Sequence edits in a minibinder for a HIT domain protein

The target is a HIT domain-containing protein from Apibacter muscae, or possibly one domain of it.

Target sequence: MSSIFSKIIIGEIPCYKIAEDDKFIAILDAFPVVQGHVLVIPKKETDQLFKLPREEYNELMSYTYNIAQAVKKAIPCERVGMVVQGLEIPHVHVHLIPLNEPSDLQFEKKLKLTVNEFETIANKIKSYL

Starting binder sequence: NLEEIKERIAKEALEKEGYDGTAKVYLEPKSDIYYIQFYSKEGKPLPMASAKVKDGKVIFLNQ

The two are predicted to dock like this:
Amino acid sequence: MSSIFSKIIIGEIPCYKIAEDDKFIAILDAFPVVQGHVLVIPKKETDQLFKLPREEYNELMSYTYNIAQAVKKAIPCERVGMVVQGLEIPHVHVHLIPLNEPSDLQFEKKLKLTVNEFETIANKIKSYL
Amino acid sequence: NLEEIKERIAKEALEKEGYDGTAKVYLEPKSDIYYIQFYSKEGKPLPMASAKVKDGKVIFLNQ
């Protein structure tokens, strides 16, 4: 049975897509902690980041780097944070979080973004790819 | 059954969040966490919520 992210990748669950290639997809997080919270997800369903083959790990980090540059340009912030955990969804996903203060990394809080906010944020980030 | 549980979660989630659109519920198979995708009246996706079912009760996560 496929993960929630695999269902997003095949279009069963909708998302606000930033970018996609044959191996990776970047989307706005559906549980955003701040505006511009992005996930970078390998299409291959692997549970843990450090169990990826080295080559796949490097490709993921390279893809993530490009997305992070676009996020930094689109979203006013001091820097872009990067976090991987995945305890609730065992499918590798890299969090990219625009940061202005340490508390911005609190995953228990989340924003209720509107459709217009999601679309505006996604379009801003896409314009810098 | 599973579909009845999903319908109950969707109803409770919509009431809790105050959205006046619709919701679809998906089970993450390895964690037994239900993910709730909300939709606006125009059919556009809104932020998700998550929940568990314990002792017949819906328990929402990450308030």

All structures and binding outcomes here are computed predictions, and none comes from an experiment.

Mutant 1. The starting binder, which serves as the baseline, receives E28->K and A49->L. Binder E28, on the first strand, lies against target S3, I4 and P90 and hydrogen bonds to the backbone of I4, while A49, on the third strand, only grazes target F31. The pair is predicted to weaken binding greatly. The mutant has no reliable docked position, so its contacts cannot be read. Lysine cannot accept a hydrogen bond as glutamate can, and leucine may crowd a space that suits alanine, but either edit could be responsible.

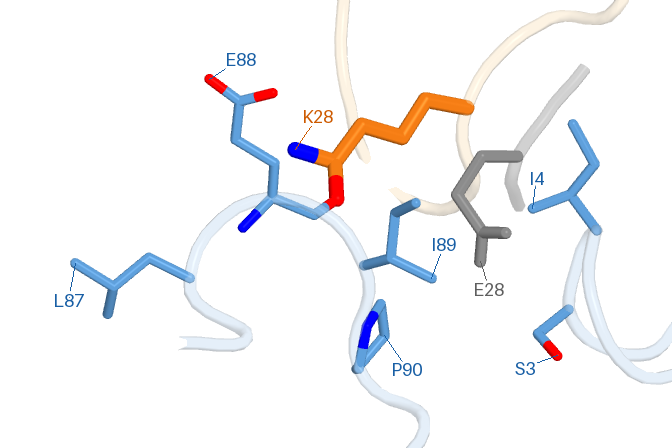
E28->K near target S3, I4 and P90, with the old side chain in gray, the new one in orange and target residues in blue. Dashes in these pictures mark polar contacts in a single prediction; some don't hold up in repeat predictions, and the text doesn't count them.

Mutant 2. The edit Y26->F removes the hydroxyl from a first-strand tyrosine that rests on target I13. The change is predicted to be neutral. Phenylalanine rests on I13 as well, which suggests that the ring supplies this hydrophobic contact and the hydroxyl adds little.

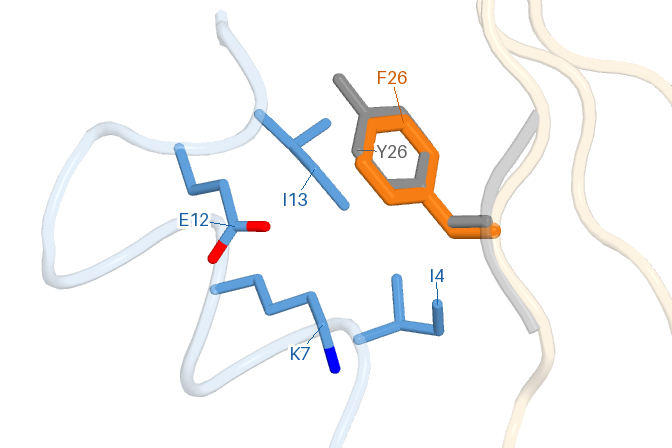
Y26->F among target I4, K7, E12 and I13.

Mutant 3. Y39->K and P47->F are made together. Binder Y39, on the second strand, covers target P14, and the loop residue P47 sits against target K112, L113 and F118. Predicted affinity is about the same. K39 makes no lasting contact, and F47 retains only K112. The lost contacts may be worth little, or the effects of the two edits may offset each other.

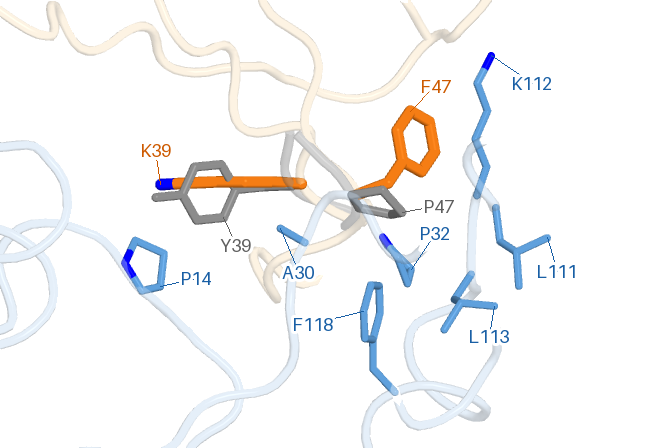
P47->F and Y39->K, with target P14, K112, L113 and F118.

Mutant 4. E28->D shortens the acid that meets target S3, I4 and P90, and Y39->M replaces the ring over target P14. The mutant comes out level with the baseline in the prediction. D28 loses the hydrogen bond to I4 and merely brushes target S2. M39 keeps the P14 contact, and binder M48 now reaches target I4. That added hydrophobic contact may compensate for what the shorter acid gives up.

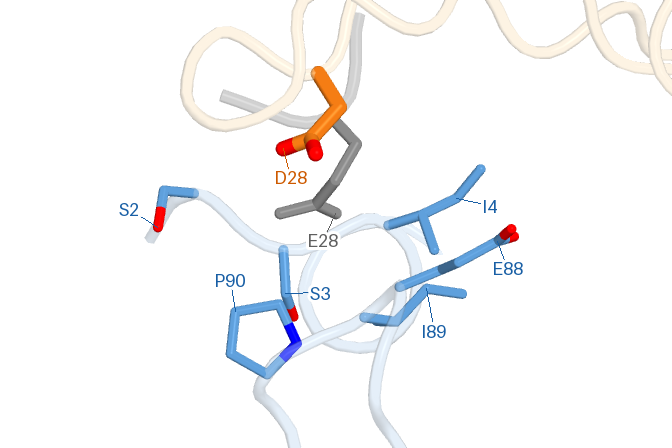
E28->D beside target S2, S3, I4 and P90.

Mutant 5. K30->Q removes the charge from a binder loop residue that leans on target P90. No appreciable change in binding is predicted. Glutamine has no persistent contact with the target, so the lysine's contact with P90 appears dispensable in this design.

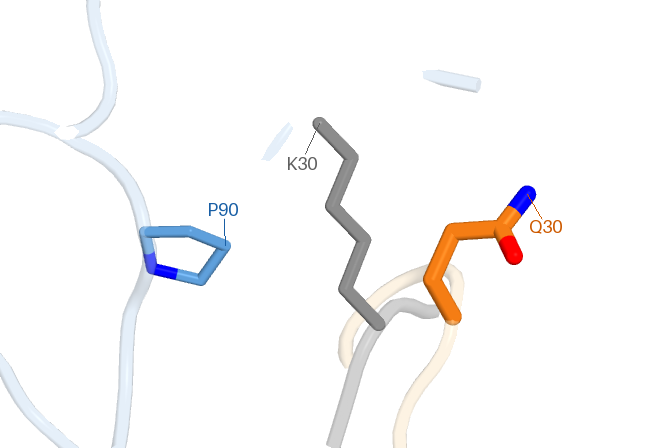
K30->Q next to target P90.

Mutant 6. Y26->H puts a smaller, more polar ring where tyrosine meets target I13, and E28->K reverses the charge of the residue bonded to the target I4 backbone. The combination is computed to be highly unfavorable. No dependable complex emerges. Because mutant 1 shares K28, suspicion falls on that edit, although it has not been separated from its partners and histidine may also suit I13 poorly.

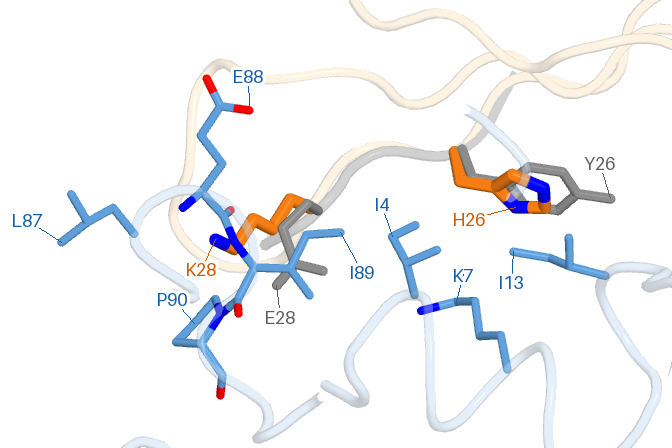
E28->K and Y26->H laid onto the earlier design's pose, near target I4, K7, I13 and P90.

Mutant 7. E28->V and P47->L introduce aliphatic side chains at two separate sites, the first facing target S3, I4 and P90, the second facing target K112, L113 and F118. This mutant falls far behind in the prediction, and its placement on the target is uncertain. Valine, like lysine, removes the carboxylate at position 28, a feature shared by all the large losses so far. A cost from L47 cannot be excluded.

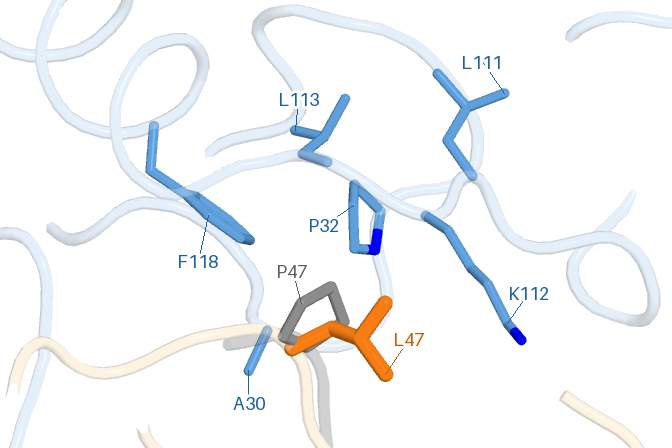
P47->L with target P32, K112, L113 and F118.

Mutant 8. P47->I alone replaces the loop proline that touches target K112, L113 and F118. The edit is predicted to strengthen binding, and the mutant becomes the baseline. I47 keeps K112 and F118, gives up L113, and reaches target P32 and K110. Its branched side chain plausibly fits the nonpolar surface formed by the proline, the phenylalanine and the lysines' carbon chains. Hydrophobicity alone is an insufficient explanation, since the mutants carrying F47 or L47, each with a second edit, show no predicted gain.

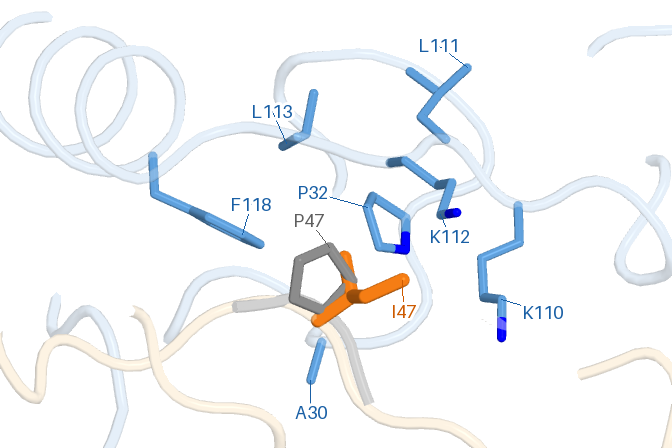
P47->I among target P32, K110, K112, L113 and F118.

Mutant 9. On the I47 baseline, P29->E changes a loop proline that touches M1, the target's first residue. The predicted effect is neutral. Glutamate touches M1 too. Chain ends are often mobile, which may explain why this contact accepts such different side chains.

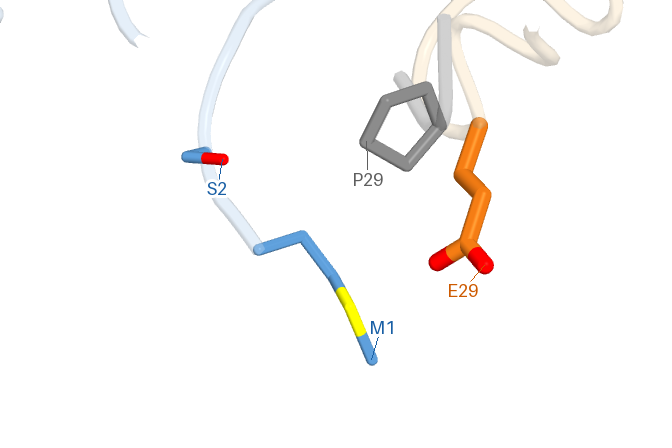
P29->E beside target M1 and S2.

Mutant 10. I47->P restores proline where isoleucine contacts target P32, K110, K112 and F118, while K54->I alters a third-strand residue with no regular target contact. Predicted affinity is lower. P47 returns to target K112, L113 and F118, and I54 stays out of the interface. Losing the reach to P32 and K110 would fit mutant 8, though I54 could also act indirectly through the binder's fold.

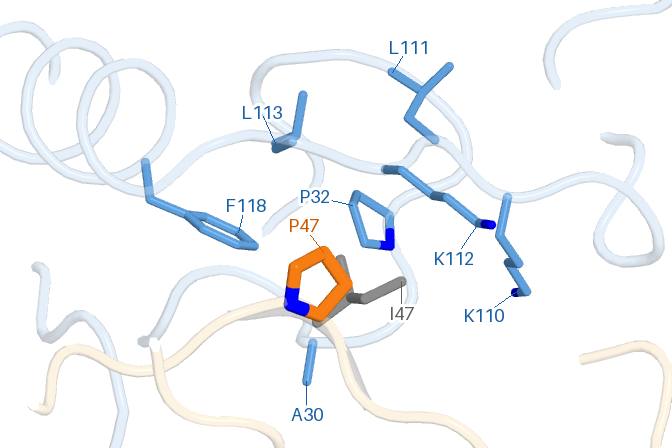
I47->P with target P32, K110, K112, L113 and F118.

Mutant 11. R8->Q neutralizes a residue of the binder's helix that has no sustained contact with the target, and P29->E again replaces the proline next to target M1. The prediction places this mutant even with the baseline. Q8 remains out of contact and E29 keeps M1. As E29 alone is also neutral, Q8 seems to add nothing in this background.

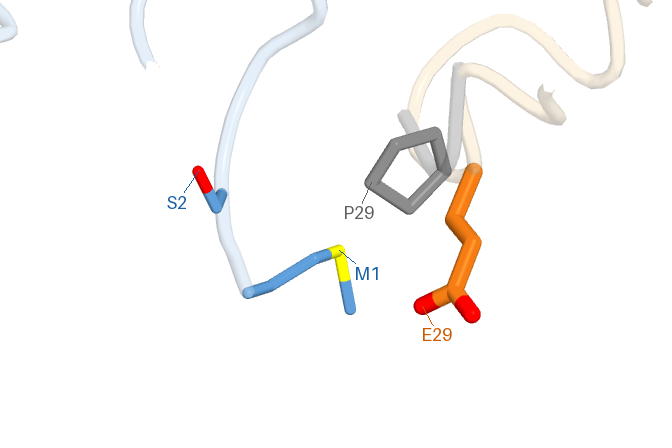
P29->E, as modelled in mutant 11, near target M1 and S2.

Mutant 12. P29->E, next to target M1, is paired with Q37->M, which changes a second-strand glutamine lying against target P14. The pair is predicted to be severely deleterious. E29 still touches M1, but M37 only skims target I13, P14 and A30. Mutant 9 shows that E29 is tolerated, so the loss points to M37. Glutamine's shape or polar amide apparently suits this site in a way that a nonpolar chain of similar size does not.

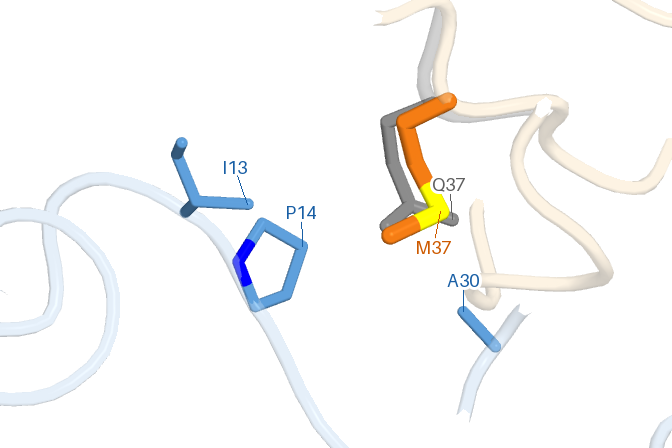
Q37->M facing target I13, P14 and A30.

Mutant 13. E7->K reverses a charge on the binder's helix, at a position without stable target contact, and is combined with P29->E beside target M1. Computed binding is essentially unchanged. K7 of the binder stays clear of the target, and E29 retains M1. Binder Y35 gains a hydrogen bond to the backbone of target E88, showing that an added bond in a model need not bring a predicted benefit.

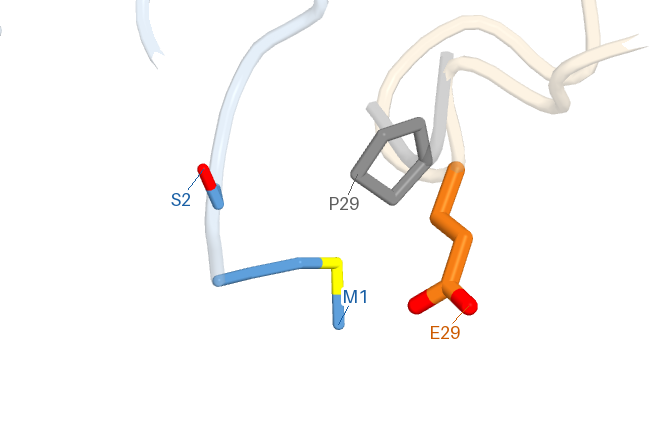
P29->E, as modelled in mutant 13, alongside target M1 and S2.

Mutant 14. Q63->N shortens the binder's last residue, which makes only glancing contact with target K110. The edit is predicted to be neutral. Asparagine preserves both the amide and the faint contact, so little changes at this edge of the interface.

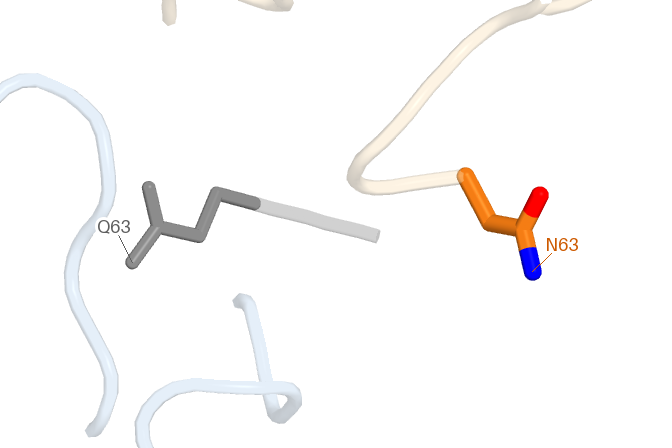
Q63->N with the old binder laid onto the new pose and no target residue close enough to be drawn.

Mutant 15. P29->R changes the residue beside target M1, and M48->L changes a loop methionine whose side chain lies on target A30 and F31 and whose backbone hydrogen bonds to target A30 and K110. The mutant comes out behind in the prediction. R29 keeps M1. L48 keeps the backbone bond to A30 but loses the other contacts. Target F31 also trades partners, leaving binder Y35 and S50 for I47 and A49. Branched leucine may fit this patch less well than flexible methionine, although a contribution from R29 remains possible.

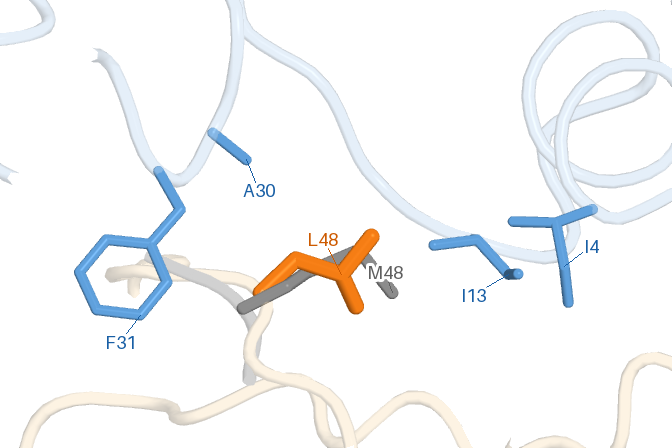
M48->L near target I4, I13, A30 and F31.

Mutant 16. R8->Q, at the helix position outside the interface, is combined with I47->P, which removes the isoleucine lying against target P32, K110, K112 and F118. Predicted affinity is higher, and this mutant becomes the baseline. Q8 still has no lasting target contact. P47 now sits against target T114, V115 and F118, while binder L46 loses V115, so the loop appears to have shifted along the target. The contacts do not explain the gain well: proline accompanies a predicted loss in mutant 10, and Q8 brings no benefit in mutant 11. The effect may depend on the combination or partly reflect variation between predictions.

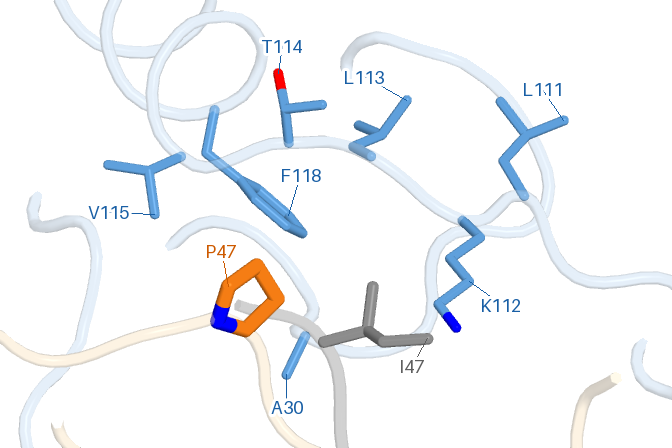
I47->P with target K112, L113, T114, V115 and F118.

Mutant 17. E28->D is made alone on the baseline carrying Q8 and P47, where the glutamate hydrogen bonds to the target I4 backbone and lies against target I4 and I89. The edit is predicted to weaken binding. D28 makes only faint contact with target E88, I89 and P90. Binder S31 also loses its hydrogen bond to the E88 backbone, and binder Y35 loses I89. Aspartate keeps the charge but seems too short to reach I4. The same edit passes without a predicted penalty in mutant 4, where the background differs and M48 gains a contact with I4.

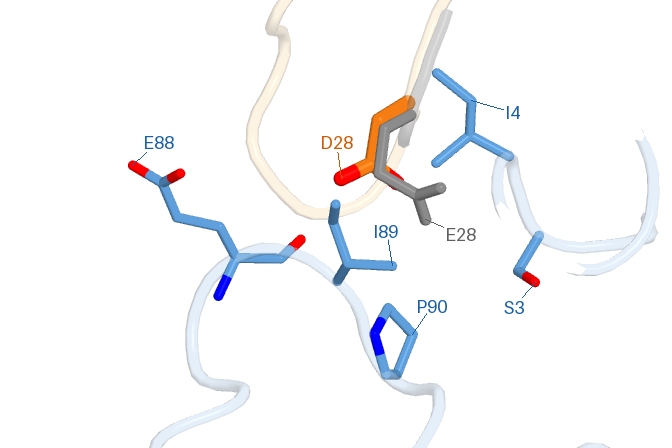
E28->D among target I4, E88, I89 and P90.

Mutant 18. E17->R reverses the charge of a helix residue that forms a salt bridge with target K112, and P45->G replaces a loop proline resting on target P14. Together they are computed to be very unfavorable. The prediction settles on no trustworthy binding arrangement. Arginine would be expected to repel K112, and glycine would remove a contact surface while loosening the loop, but their shares of the loss are unknown.

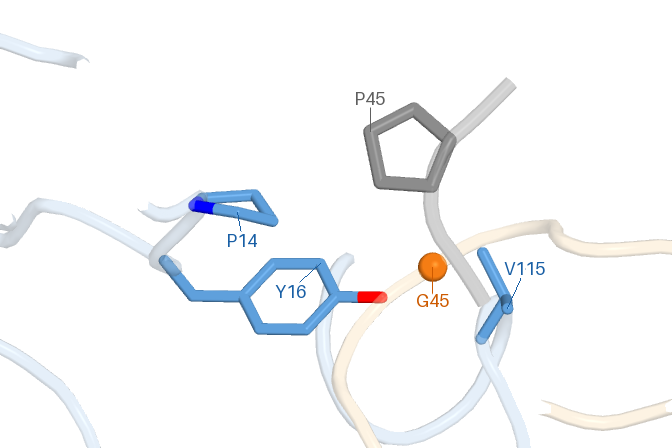
P45->G near target P14, Y16 and V115.

Mutant 19. Y26->L removes the ring that, in this baseline, spans target I4, K7, E12 and I13, and Q37->V replaces the glutamine against target P14. Predicted affinity is much lower. L26 keeps I4, K7 and I13 but loses E12, and V37 touches I13 instead of P14. Binder K24 and K44 gain salt bridges to target E12 and E119, and K44 also meets target V115. Meanwhile, binder K30 leaves target P90, and binder S31 loses its contact and hydrogen bond with target E88. The binder seems to shift at the expense of this loop's grip. The result agrees with the sensitivity of position 37 in mutant 12, but L26 may share the responsibility.

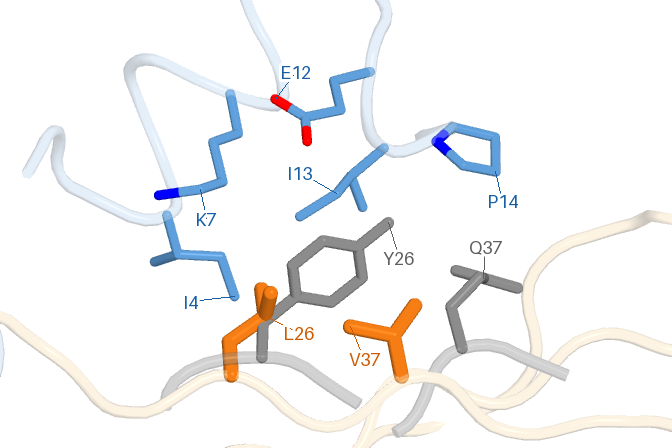
Y26->L and Q37->V with target I4, K7, E12, I13 and P14.

The best design overall is mutant 16, which has a confidently modelled interface and comes out far ahead of the starting binder in the prediction. Position 47 has returned to proline, so R8->Q is the only net edit. Since Q8 has no regular contact with the target, any real benefit would presumably be indirect, and the size of the predicted gain deserves caution.

Final binder sequence: NLEEIKEQIAKEALEKEGYDGTAKVYLEPKSDIYYIQFYSKEGKPLPMASAKVKDGKVIFLNQ

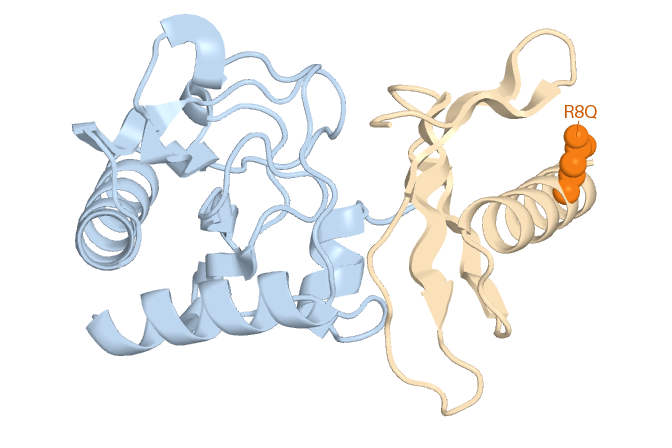
The final complex, with the target in pale blue, the binder in pale orange and the side chain that differs from the start as orange spheres.

For this target, the predictions favor a binder that covers several nonpolar patches and holds nearby backbone groups with well-placed hydrogen bonds. The clearest preferences are for glutamate at binder position 28, long enough to reach the target I4 backbone, and glutamine at 37, against target P14. Position 26 does well with tyrosine or phenylalanine over target I13. Methionine at 48 appears to suit target A30 and F31, and the unedited binder residues Y35 and S50 also lie against F31, while S31 holds the target E88 backbone. Position 47, beside target F118, favors proline or isoleucine depending on the rest of the sequence. An acid at 17 opposite target K112 and a proline at 45 against target P14 are worth keeping, though they are tested only together.

The predictions argue against shortening the acid at 28 and against methionine at 37. On the weaker evidence of paired edits, they also disfavor lysine or valine at 28, valine at 37, leucine at 48, and arginine at 17 with glycine at 45. Binder positions 7, 29, 30, 39 and 63 tolerate at least some substitutions with little predicted effect, and so offer the most room for variation.